A protein surface that mixes exposed hydrophobic side chains with charged ones poses a double problem: a binder has to cover the nonpolar groups while leaving the charges either solvated or paired. The site considered here, on a MerR HTH family regulatory protein from Tepidiphilus, is a largely helical surface of this kind. The binder is a nanobody.

Target sequence: MKTAIVVHCEWLGGERWLTLEELAQAAGASPSFVRTLWEEGLIEAGQVEAGAPRFEGVALERVRRMRRLMRDFEASFTAAAMMMELIDEIERLRRLLERAGIPWRDEP

Starting nanobody: EVQLVESGGGLVQPGGSLTLSCAASGSTSGINIMAWYRQAPGKKRELVAGITYGGLTLYMDSVKGRFTISRDNAKNSVYLQMNSLRAEDTAVYYCTAMDLGRDTPGWDLYWGQGTLVTVSS

Predicted starting complex, target first:
Amino acid sequence: MKTAIVVHCEWLGGERWLTLEELAQAAGASPSFVRTLWEEGLIEAGQVEAGAPRFEGVALERVRRMRRLMRDFEASFTAAAMMMELIDEIERLRRLLERAGIPWRDEP
Amino acid sequence: EVQLVESGGGLVQPGGSLTLSCAASGSTSGINIMAWYRQAPGKKRELVAGITYGGLTLYMDSVKGRFTISRDNAKNSVYLQMNSLRAEDTAVYYCTAMDLGRDTPGWDLYWGQGTLVTVSS
């Protein structure tokens, strides 16, 4: 078991929109994998230009997360998608606690 | 370091019930998600059920209505109540725990060593 490679910046910078192919390249994934994620609603396009989706950095983070889940858990696409839902819920709860000023865990 | 210890596996007849338990020990304060996976011989591991620290649950379709996941956050333990067992439920069941940390791009993932469930006449 190993910590993931740390990249605090989940996207390549600026306000740049990515095409589906650019997103796939940035995530180290196939275009078909990225298309499946979009078609299943696991990533969202920020904009559609001339019928083609355009993505921002949050989509890159989500593609990378899916790839890591499938690799680290040896999980099917469906299992990894289910894990993404659980992770989304945890992240939602953390944001709520931070806004209320309540620490959600102690660290020594 | 987090260590996970499963228990409760065994031989059971079709239609029977078992409860699996998994206790986490070590640096457990950051564990947000616990789950059960299973692996039948020659098959890929598959997610059976998962539960968040806050109690959100999720199940694979084939076990909905038969299996119930629960957790005791104070004990850092997760349980899988398995009812109406079928031969296809025979597998090694693995407990997993995920610590997301405050840095959401990364996580630490821990696996137990597994407990065998055999459903046979």

All structures and binding outcomes below are computed, not measured. Numbering is sequential along each chain and follows no antibody scheme. Each mutant is made from the baseline, the best design so far, and its substitutions carry forward only if it outranks that baseline.

## Mutant 1: M98Y/L109Y

Two CDR3 residues become tyrosine. Met98 lies against the target's Phe73, Met83 and Ile87, and Leu109 also meets Phe73. The predicted outcome for engagement of the target is a loss. The mutant has no reliable docked arrangement, so we can only infer that two rigid, hydroxyl-bearing rings fit this nonpolar patch poorly.

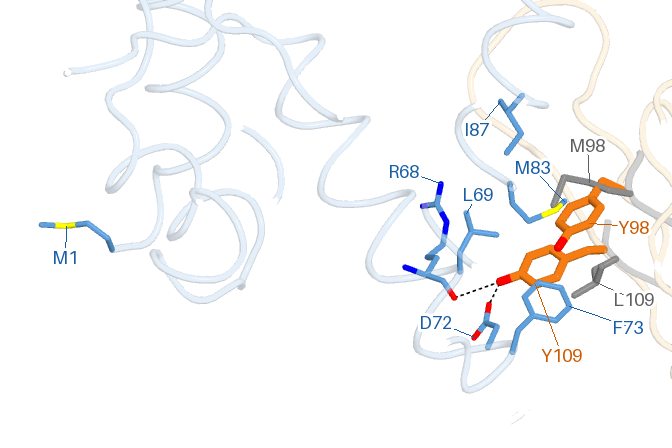
M98Y/L109Y near target Phe73, Met83 and Ile87, with old side chains gray, new ones orange and target residues blue. Each close-up shows one of several predicted models, with close polar atoms joined by dashes; the text goes by what most predictions agree on, which may be fewer bonds.

## Mutant 2: D103A

This substitution removes a CDR3 carboxylate that has no persistent partner on the target. The modeled complex suggests that binding is essentially unchanged. Ala103 finds no partner either, so the charge here seems dispensable. Elsewhere, binder Leu56 slips off target Leu86.

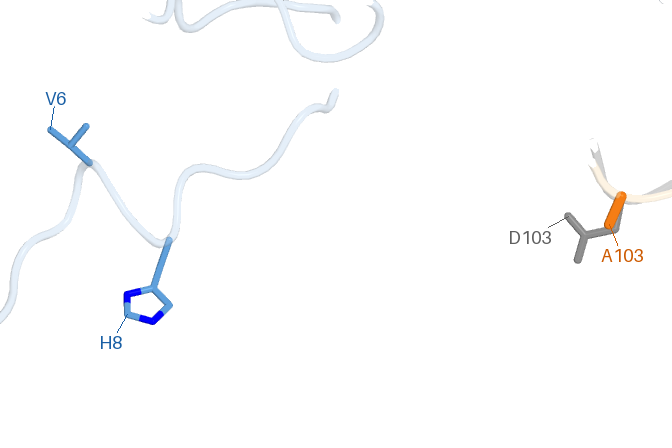
D103A, drawn with target Val6 and His8.

## Mutant 3: N32I

Asn32 in CDR1 rests on target Ile90 and hydrogen-bonds to Arg94. Against the target, the isoleucine variant is predicted to perform worse than the baseline. Its placement is uncertain, but an isoleucine side chain cannot hydrogen-bond, which probably deprives the arginine of a polar partner.

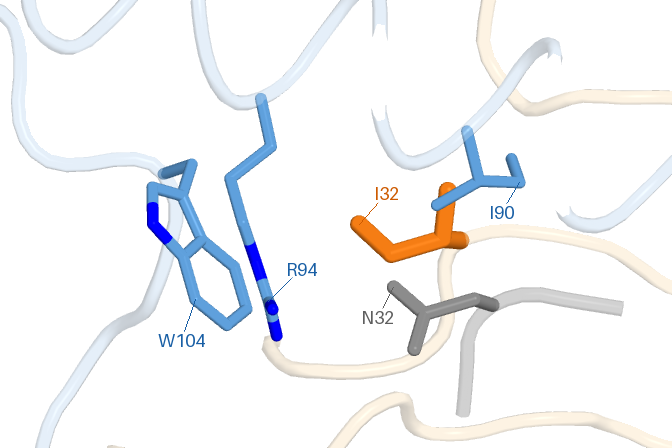
N32I beside target Ile90, Arg94 and Trp104.

## Mutant 4: N32D

The same asparagine, next to target Ile90 and Arg94, now becomes aspartate. The computed effect on engagement is a large improvement, and N32D enters the baseline.

Asp32 keeps the Ile90 contact and forms salt bridges with target Arg94 and Arg105. Arg105 gives up its bridge to binder Asp99, but gains backbone hydrogen bonds with binder Ser29 and Ile31 and a contact with Tyr53. Aspartate has nearly the shape of asparagine, so the likely benefit is a negative charge placed between arginines at no steric cost.

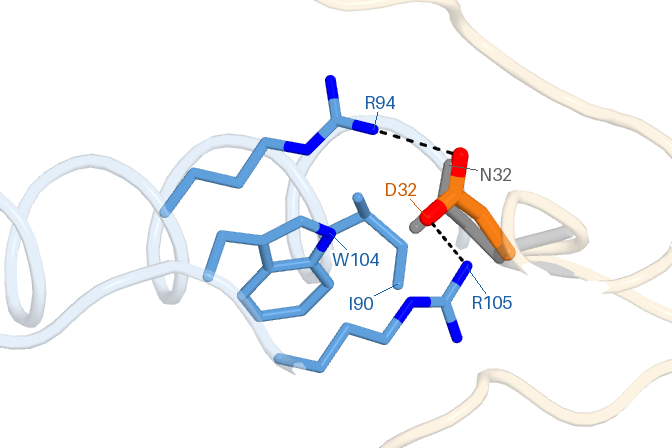
N32D among target Ile90, Arg94, Trp104 and Arg105.

## Mutant 5: I31V/G50F/G54L

Binder Ile31 makes a backbone hydrogen bond to target Arg105, while the CDR2 glycines at 50 and 54 only graze target Leu86 and Leu93, respectively. The model suggests that these substitutions greatly loosen binding.

Phe50 reaches target Met83 and Leu86, and Leu54 reaches target Leu93 and Trp104. New polar contacts also appear, but Val31 loses the hydrogen bond, and binder Asp32, Ile33 and Leu47 each lose some packing. The added bulk may displace the existing interface.

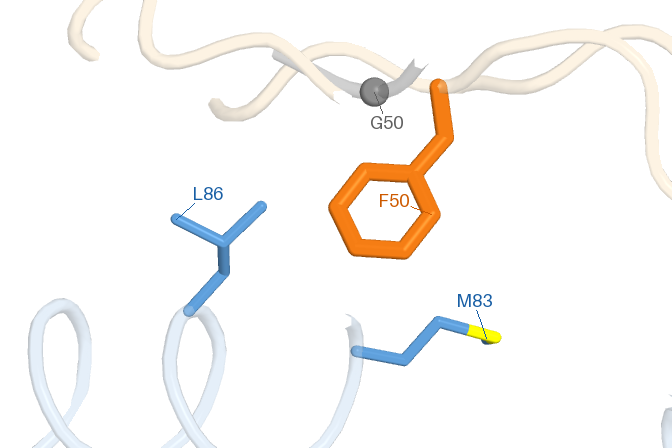
G50F against target Met83 and Leu86.

## Mutant 6: T52I/L58V/G101D

In CDR2, Thr52 contacts target Leu86, Glu89 and Ile90, and Leu58 contacts target Met82, Glu85 and Leu86. Gly101 in CDR3 has a backbone hydrogen bond to target Arg94. The variant's predicted performance is on par with the baseline.

Ile52 keeps the same partners, Val58 releases Glu85, and Asp101 merely brushes Arg94. Binder Asp32 exchanges its bridge to target Arg105 for a hydrogen bond to Trp104. Small gains and losses may cancel.

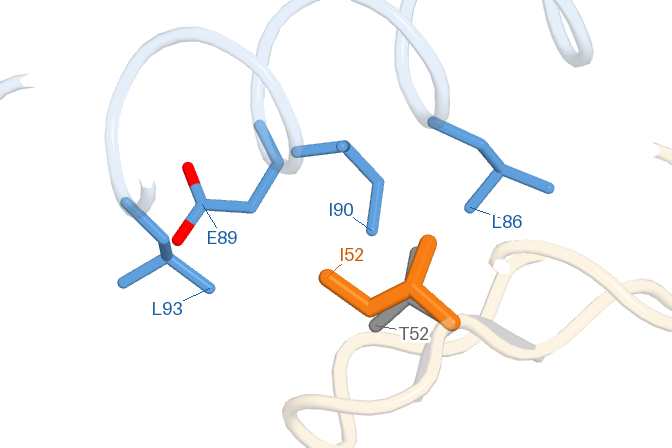
T52I with target Leu86, Glu89, Ile90 and Leu93.

## Mutant 7: Y53F/Y59G/L100F

Binder Tyr53 leans on target Arg105, Tyr59 skims target Met82, and Leu100 sits on target Ile87 and Ile90. The predicted result for engagement is a large loss.

Phe53 adds target Trp104, while Phe100 trades Ile90 for target Glu91. The ring at 100 may fit less snugly than leucine, and glycine at 59 may destabilize its strand, but this mutant cannot separate the effects.

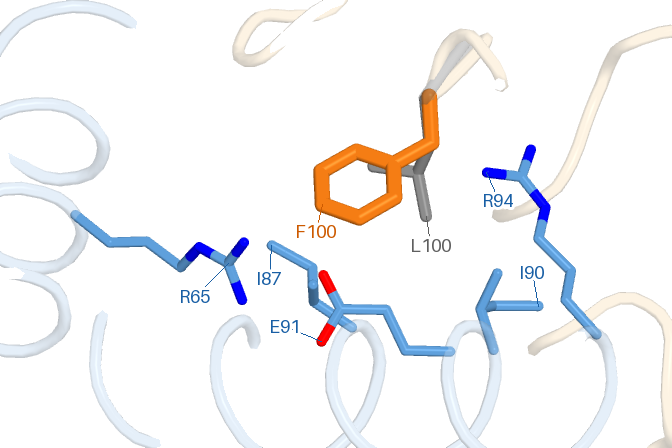
L100F near target Ile87, Ile90, Glu91 and Arg94.

## Mutant 8: L58F

Binder Leu58, which covers target Met82, Glu85 and Leu86, becomes aromatic. The modeled complex indicates much looser binding than the baseline's.

Phe58 swaps Glu85 for target Met83. Farther away, binder Ser29, Ile31 and Asp32 all lose their polar links to target Arg105, although binder Arg102 gains a salt bridge to target Glu98. An oversized side chain at one edge plausibly shifts the nanobody enough to disturb CDR1.

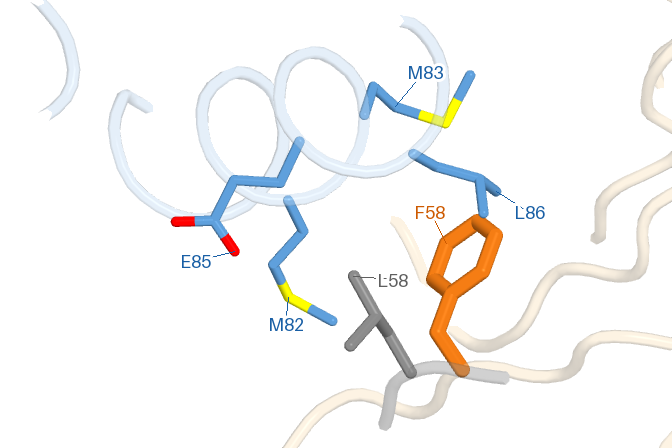
L58F over target Met82, Met83, Glu85 and Leu86.

## Mutant 9: I33Y

Ile33 of CDR1 nestles among target Leu86, Ile87 and Ile90. The tyrosine variant is predicted to perform far worse than the baseline. No dependable complex emerges, and a reasonable inference is that this aliphatic cluster has no room for a long phenolic side chain.

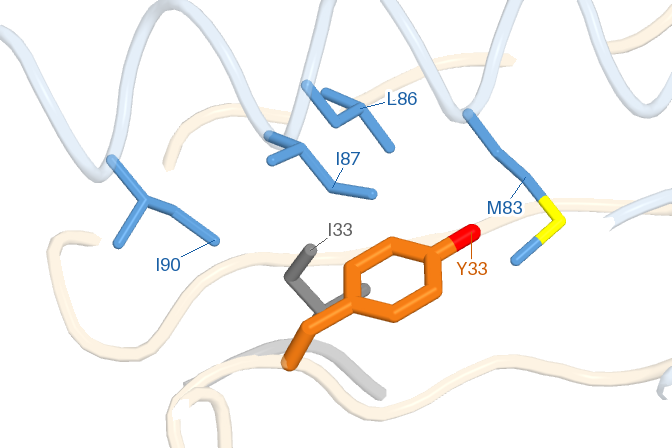
I33Y facing target Met83, Leu86, Ile87 and Ile90.

## Mutant 10: G50L/L56H/W107I

Binder Gly50 lies just within reach of target Leu86, and Leu56 rests on target Glu89. Trp107 in CDR3 spreads across target Arg65, Arg68 and Leu69, with a backbone hydrogen bond to Arg68 and a hydrogen bond to Asp72. The expected outcome for engagement is a large loss.

The model cannot place this mutant with confidence. Isoleucine lacks both the broad face and the NH donor of an indole, which is a plausible cause, though the other substitutions may contribute.

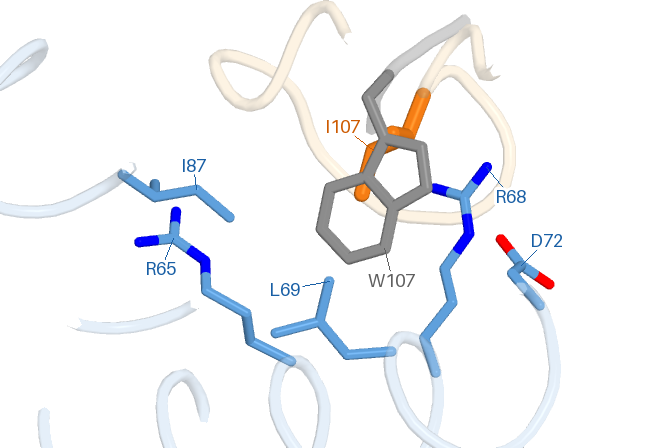
W107I, with the variant laid onto the earlier design's pose, beside target Arg65, Arg68, Leu69 and Asp72.

## Mutant 11: I33N/L56F/G106E

Binder Ile33 contacts target Leu86, Ile87 and Ile90, Leu56 meets target Glu89, and Gly106 hardly reaches target Arg68. Modeling suggests that the combination loosens binding sharply.

Asn33 retains only Leu86, Phe56 adds Leu86, and Glu106 has no lasting partner. Read alongside I33Y, this suggests that position 33 needs a compact, nonpolar side chain, although I33N is not tested alone.

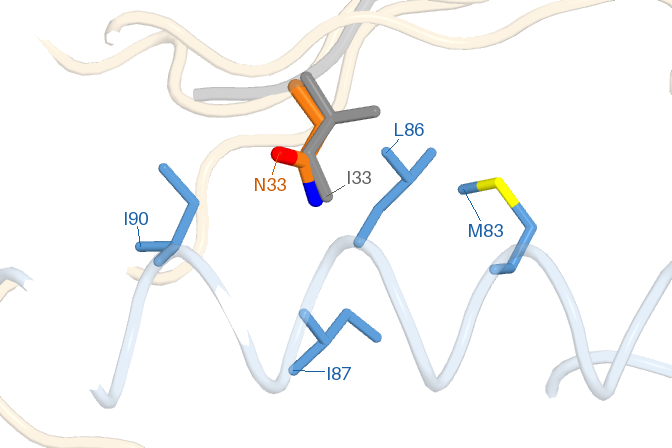
I33N with target Met83, Leu86, Ile87 and Ile90.

## Mutant 12: T96A/R102N

In CDR3, Thr96 contacts target Phe73, and Arg102 lightly brushes target Arg94 and Trp104. This variant fares worse than the baseline in the prediction. Ala96 no longer holds Phe73, Asn102 only grazes target Arg105 and Glu107, and binder Ile31 loses its hydrogen bond to Arg105. Either the lost packing or the lost bond could matter.

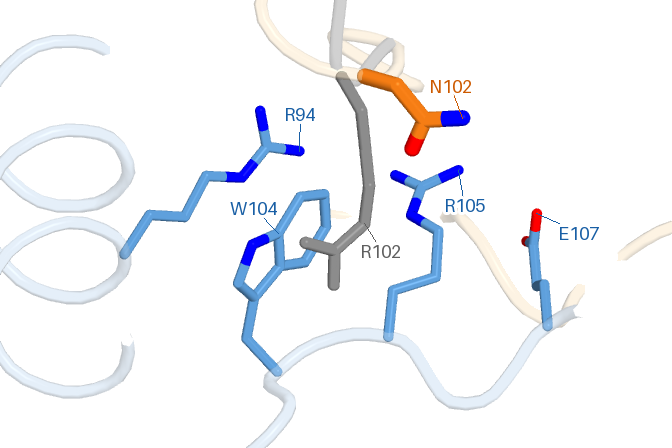
R102N near target Arg94, Trp104, Arg105 and Glu107.

## Mutant 13: M98F/L100Q

Binder Met98 spans target Phe73, Met83 and Ile87, while Leu100 covers target Ile87 and Ile90. The computed consequence for engagement is a large loss, and the bound geometry is unresolved. Both mutants with an aromatic residue at 98 lose ground, hinting that methionine's flexibility matters, but the polar glutamine at 100 could equally be responsible here.

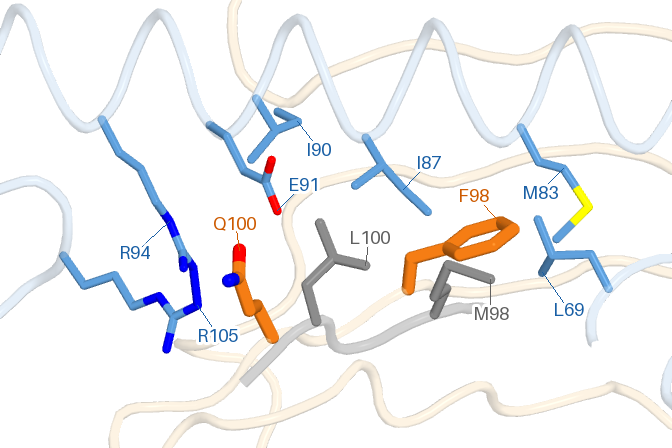
M98F/L100Q with target Met83, Ile87, Ile90 and their neighbors.

## Mutant 14: L100E

Binder Leu100, on target Ile87 and Ile90, now changes alone. The model suggests that glutamate greatly loosens binding, and it yields no trustworthy docking. Burying a carboxylate against isoleucines would cost its hydration, and the nearby target Arg94 apparently does not compensate. The contrast with N32D shows how much the position of a charge matters.

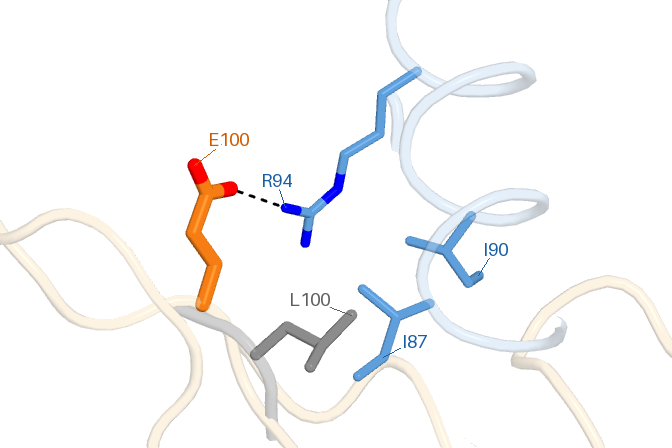
L100E beside target Ile87, Ile90 and Arg94.

## Mutant 15: G54S/L58V

Binder Gly54 grazes target Leu93, and Leu58 lies on target Met82, Glu85 and Leu86. Against the target, the variant is predicted to perform better than the baseline, so both substitutions join N32D.

Ser54 makes only glancing contact with target Glu89 and Leu93, Val58 keeps leucine's partners, and some CDR3 packing disappears. These contacts do not explain the gain. L58V also appears in the neutral mutant 6, and neither substitution can be credited alone.

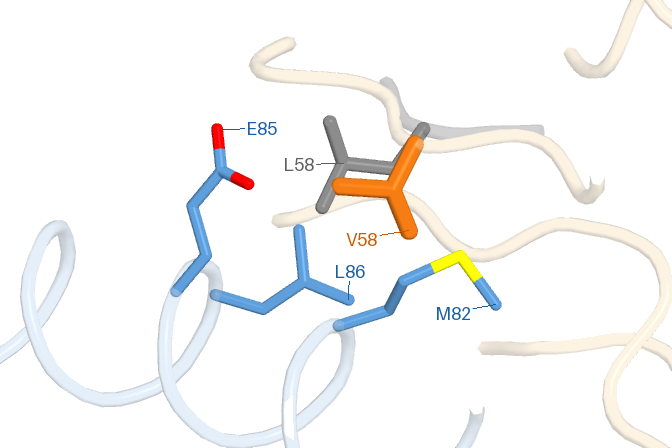
L58V against target Met82, Glu85 and Leu86.

## Mutant 16: T52L

Binder Thr52 sits against target Leu86, Glu89 and Ile90. The predicted outcome of T52L for engagement is a loss.

Leu52 keeps those partners, but binder Ile33 moves from target Ile87 and Ile90 to Met83, and the framework gains contacts with target Glu74 and Ala75. Since isoleucine is tolerated at 52 in mutant 6, the beta-branched shape it shares with threonine may help keep the neighbors in register.

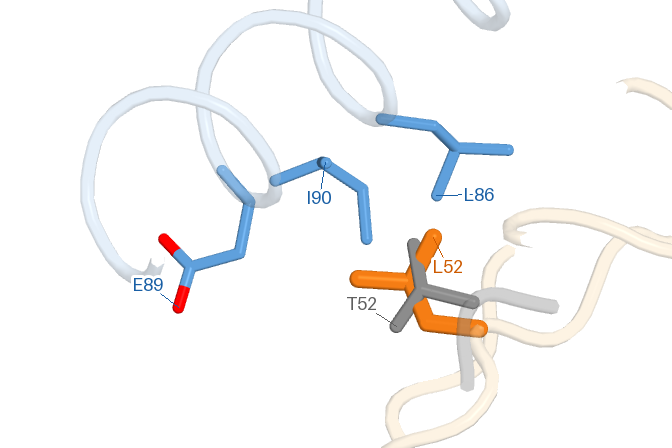
T52L with target Leu86, Glu89 and Ile90.

## Mutant 17: L56V/D99K

In the current baseline, Leu56 touches target Leu86 and Glu89, while Asp99 has no stable contact. The modeled complex suggests no real change in binding. Val56 keeps only Glu89, Lys99 remains unengaged, and binder Ser29 loses its hydrogen bond to target Arg105. The charge reversal is probably tolerated because position 99 is no longer in a salt bridge.

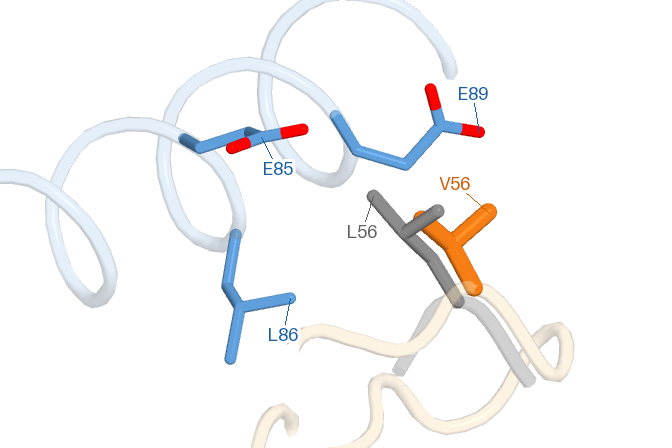
L56V near target Glu85, Leu86 and Glu89.

## Mutant 18: L56V/G101Y/L109A

Binder Leu56 again starts on target Leu86 and Glu89. Gly101 has a backbone hydrogen bond to target Arg94, and Leu109 meets target Phe73. The variant is predicted to outperform the baseline, and all three substitutions carry forward.

Val56 keeps Glu89, Tyr101 preserves the backbone bond, and Ala109 still reaches Phe73. Binder Met98 regains target Met83, perhaps because a smaller residue at 109 lets CDR3 settle. No mutant isolates the source of the gain.

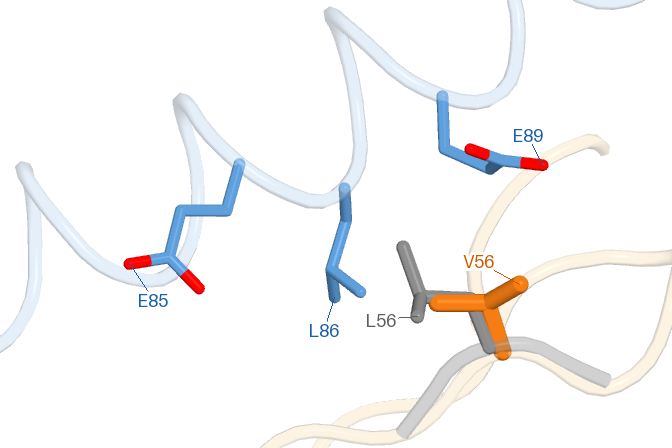
L56V alongside target Glu85, Leu86 and Glu89.

## Mutant 19: S29Q/W107E/A109W

Binder Ser29 has a backbone hydrogen bond to target Arg105, and Ala109 touches target Phe73. Binder Trp107 covers target Arg65, Arg68, Leu69 and Ile87 and hydrogen-bonds to Arg68 and Asp72. The computed outcome for engagement is a large loss.

Gln29 keeps the backbone bond and Trp109 adds Leu69, but Glu107 makes no sustained contact despite the nearby arginines. Binder Leu100 and Tyr101 also lose their backbone bonds to target Arg94. Removal of the indole at 107 is the likeliest cause, consistent with mutant 10, though neither mutant changes it alone.

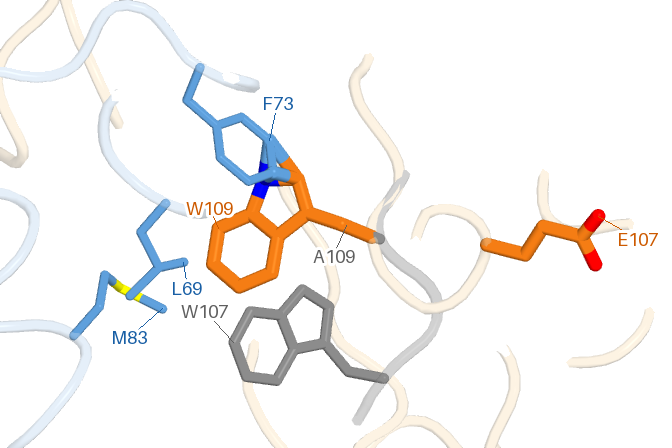
W107E/A109W, with the old binder laid onto the new pose, near target Leu69, Phe73 and Met83.

## What this target wants

The best design overall is mutant 18, which carries N32D/G54S/L56V/L58V/G101Y/L109A. It ranks far above the start in predicted binding, with moderate confidence in the modeled interface.

Final sequence: EVQLVESGGGLVQPGGSLTLSCAASGSTSGIDIMAWYRQAPGKKRELVAGITYSGVTVYMDSVKGRFTISRDNAKNSVYLQMNSLRAEDTAVYYCTAMDLYRDTPGWDAYWGQGTLVTVSS

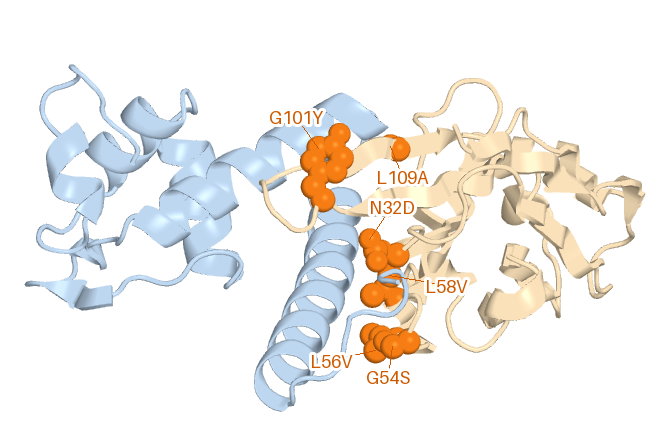
The whole final complex, with the target pale blue, the binder pale orange and side chains that differ from the start as orange spheres.

The predictions favor a core of medium-sized, nonpolar side chains. Binder Ile33, Met98 and Leu100 cover the target's Met83, Leu86, Ile87 and Ile90. The framework extends this surface, with Leu47 on target Ala79, Met82 and Met83, and Tyr37 and Trp111 on target Phe73.

Around that core, the clearest preference is for aspartate at binder position 32, paired with target Arg94, while the CDR1 backbone engages target Arg105. Tryptophan appears best suited to position 107, where it offers both a broad surface and a hydrogen bond to target Asp72. The favored designs also have a beta-branched residue at 52 and accept small side chains at 54, 56, 58 and 109.

The predictions argue against aromatic bulk at 33 and 58, a hydrophobe at 32 and an acid at 100. Combined substitutions cast further doubt on large residues at 50 and rings at 98 or 100. Overall, they favor a snug nonpolar center, with charge added only where it has a well-placed partner.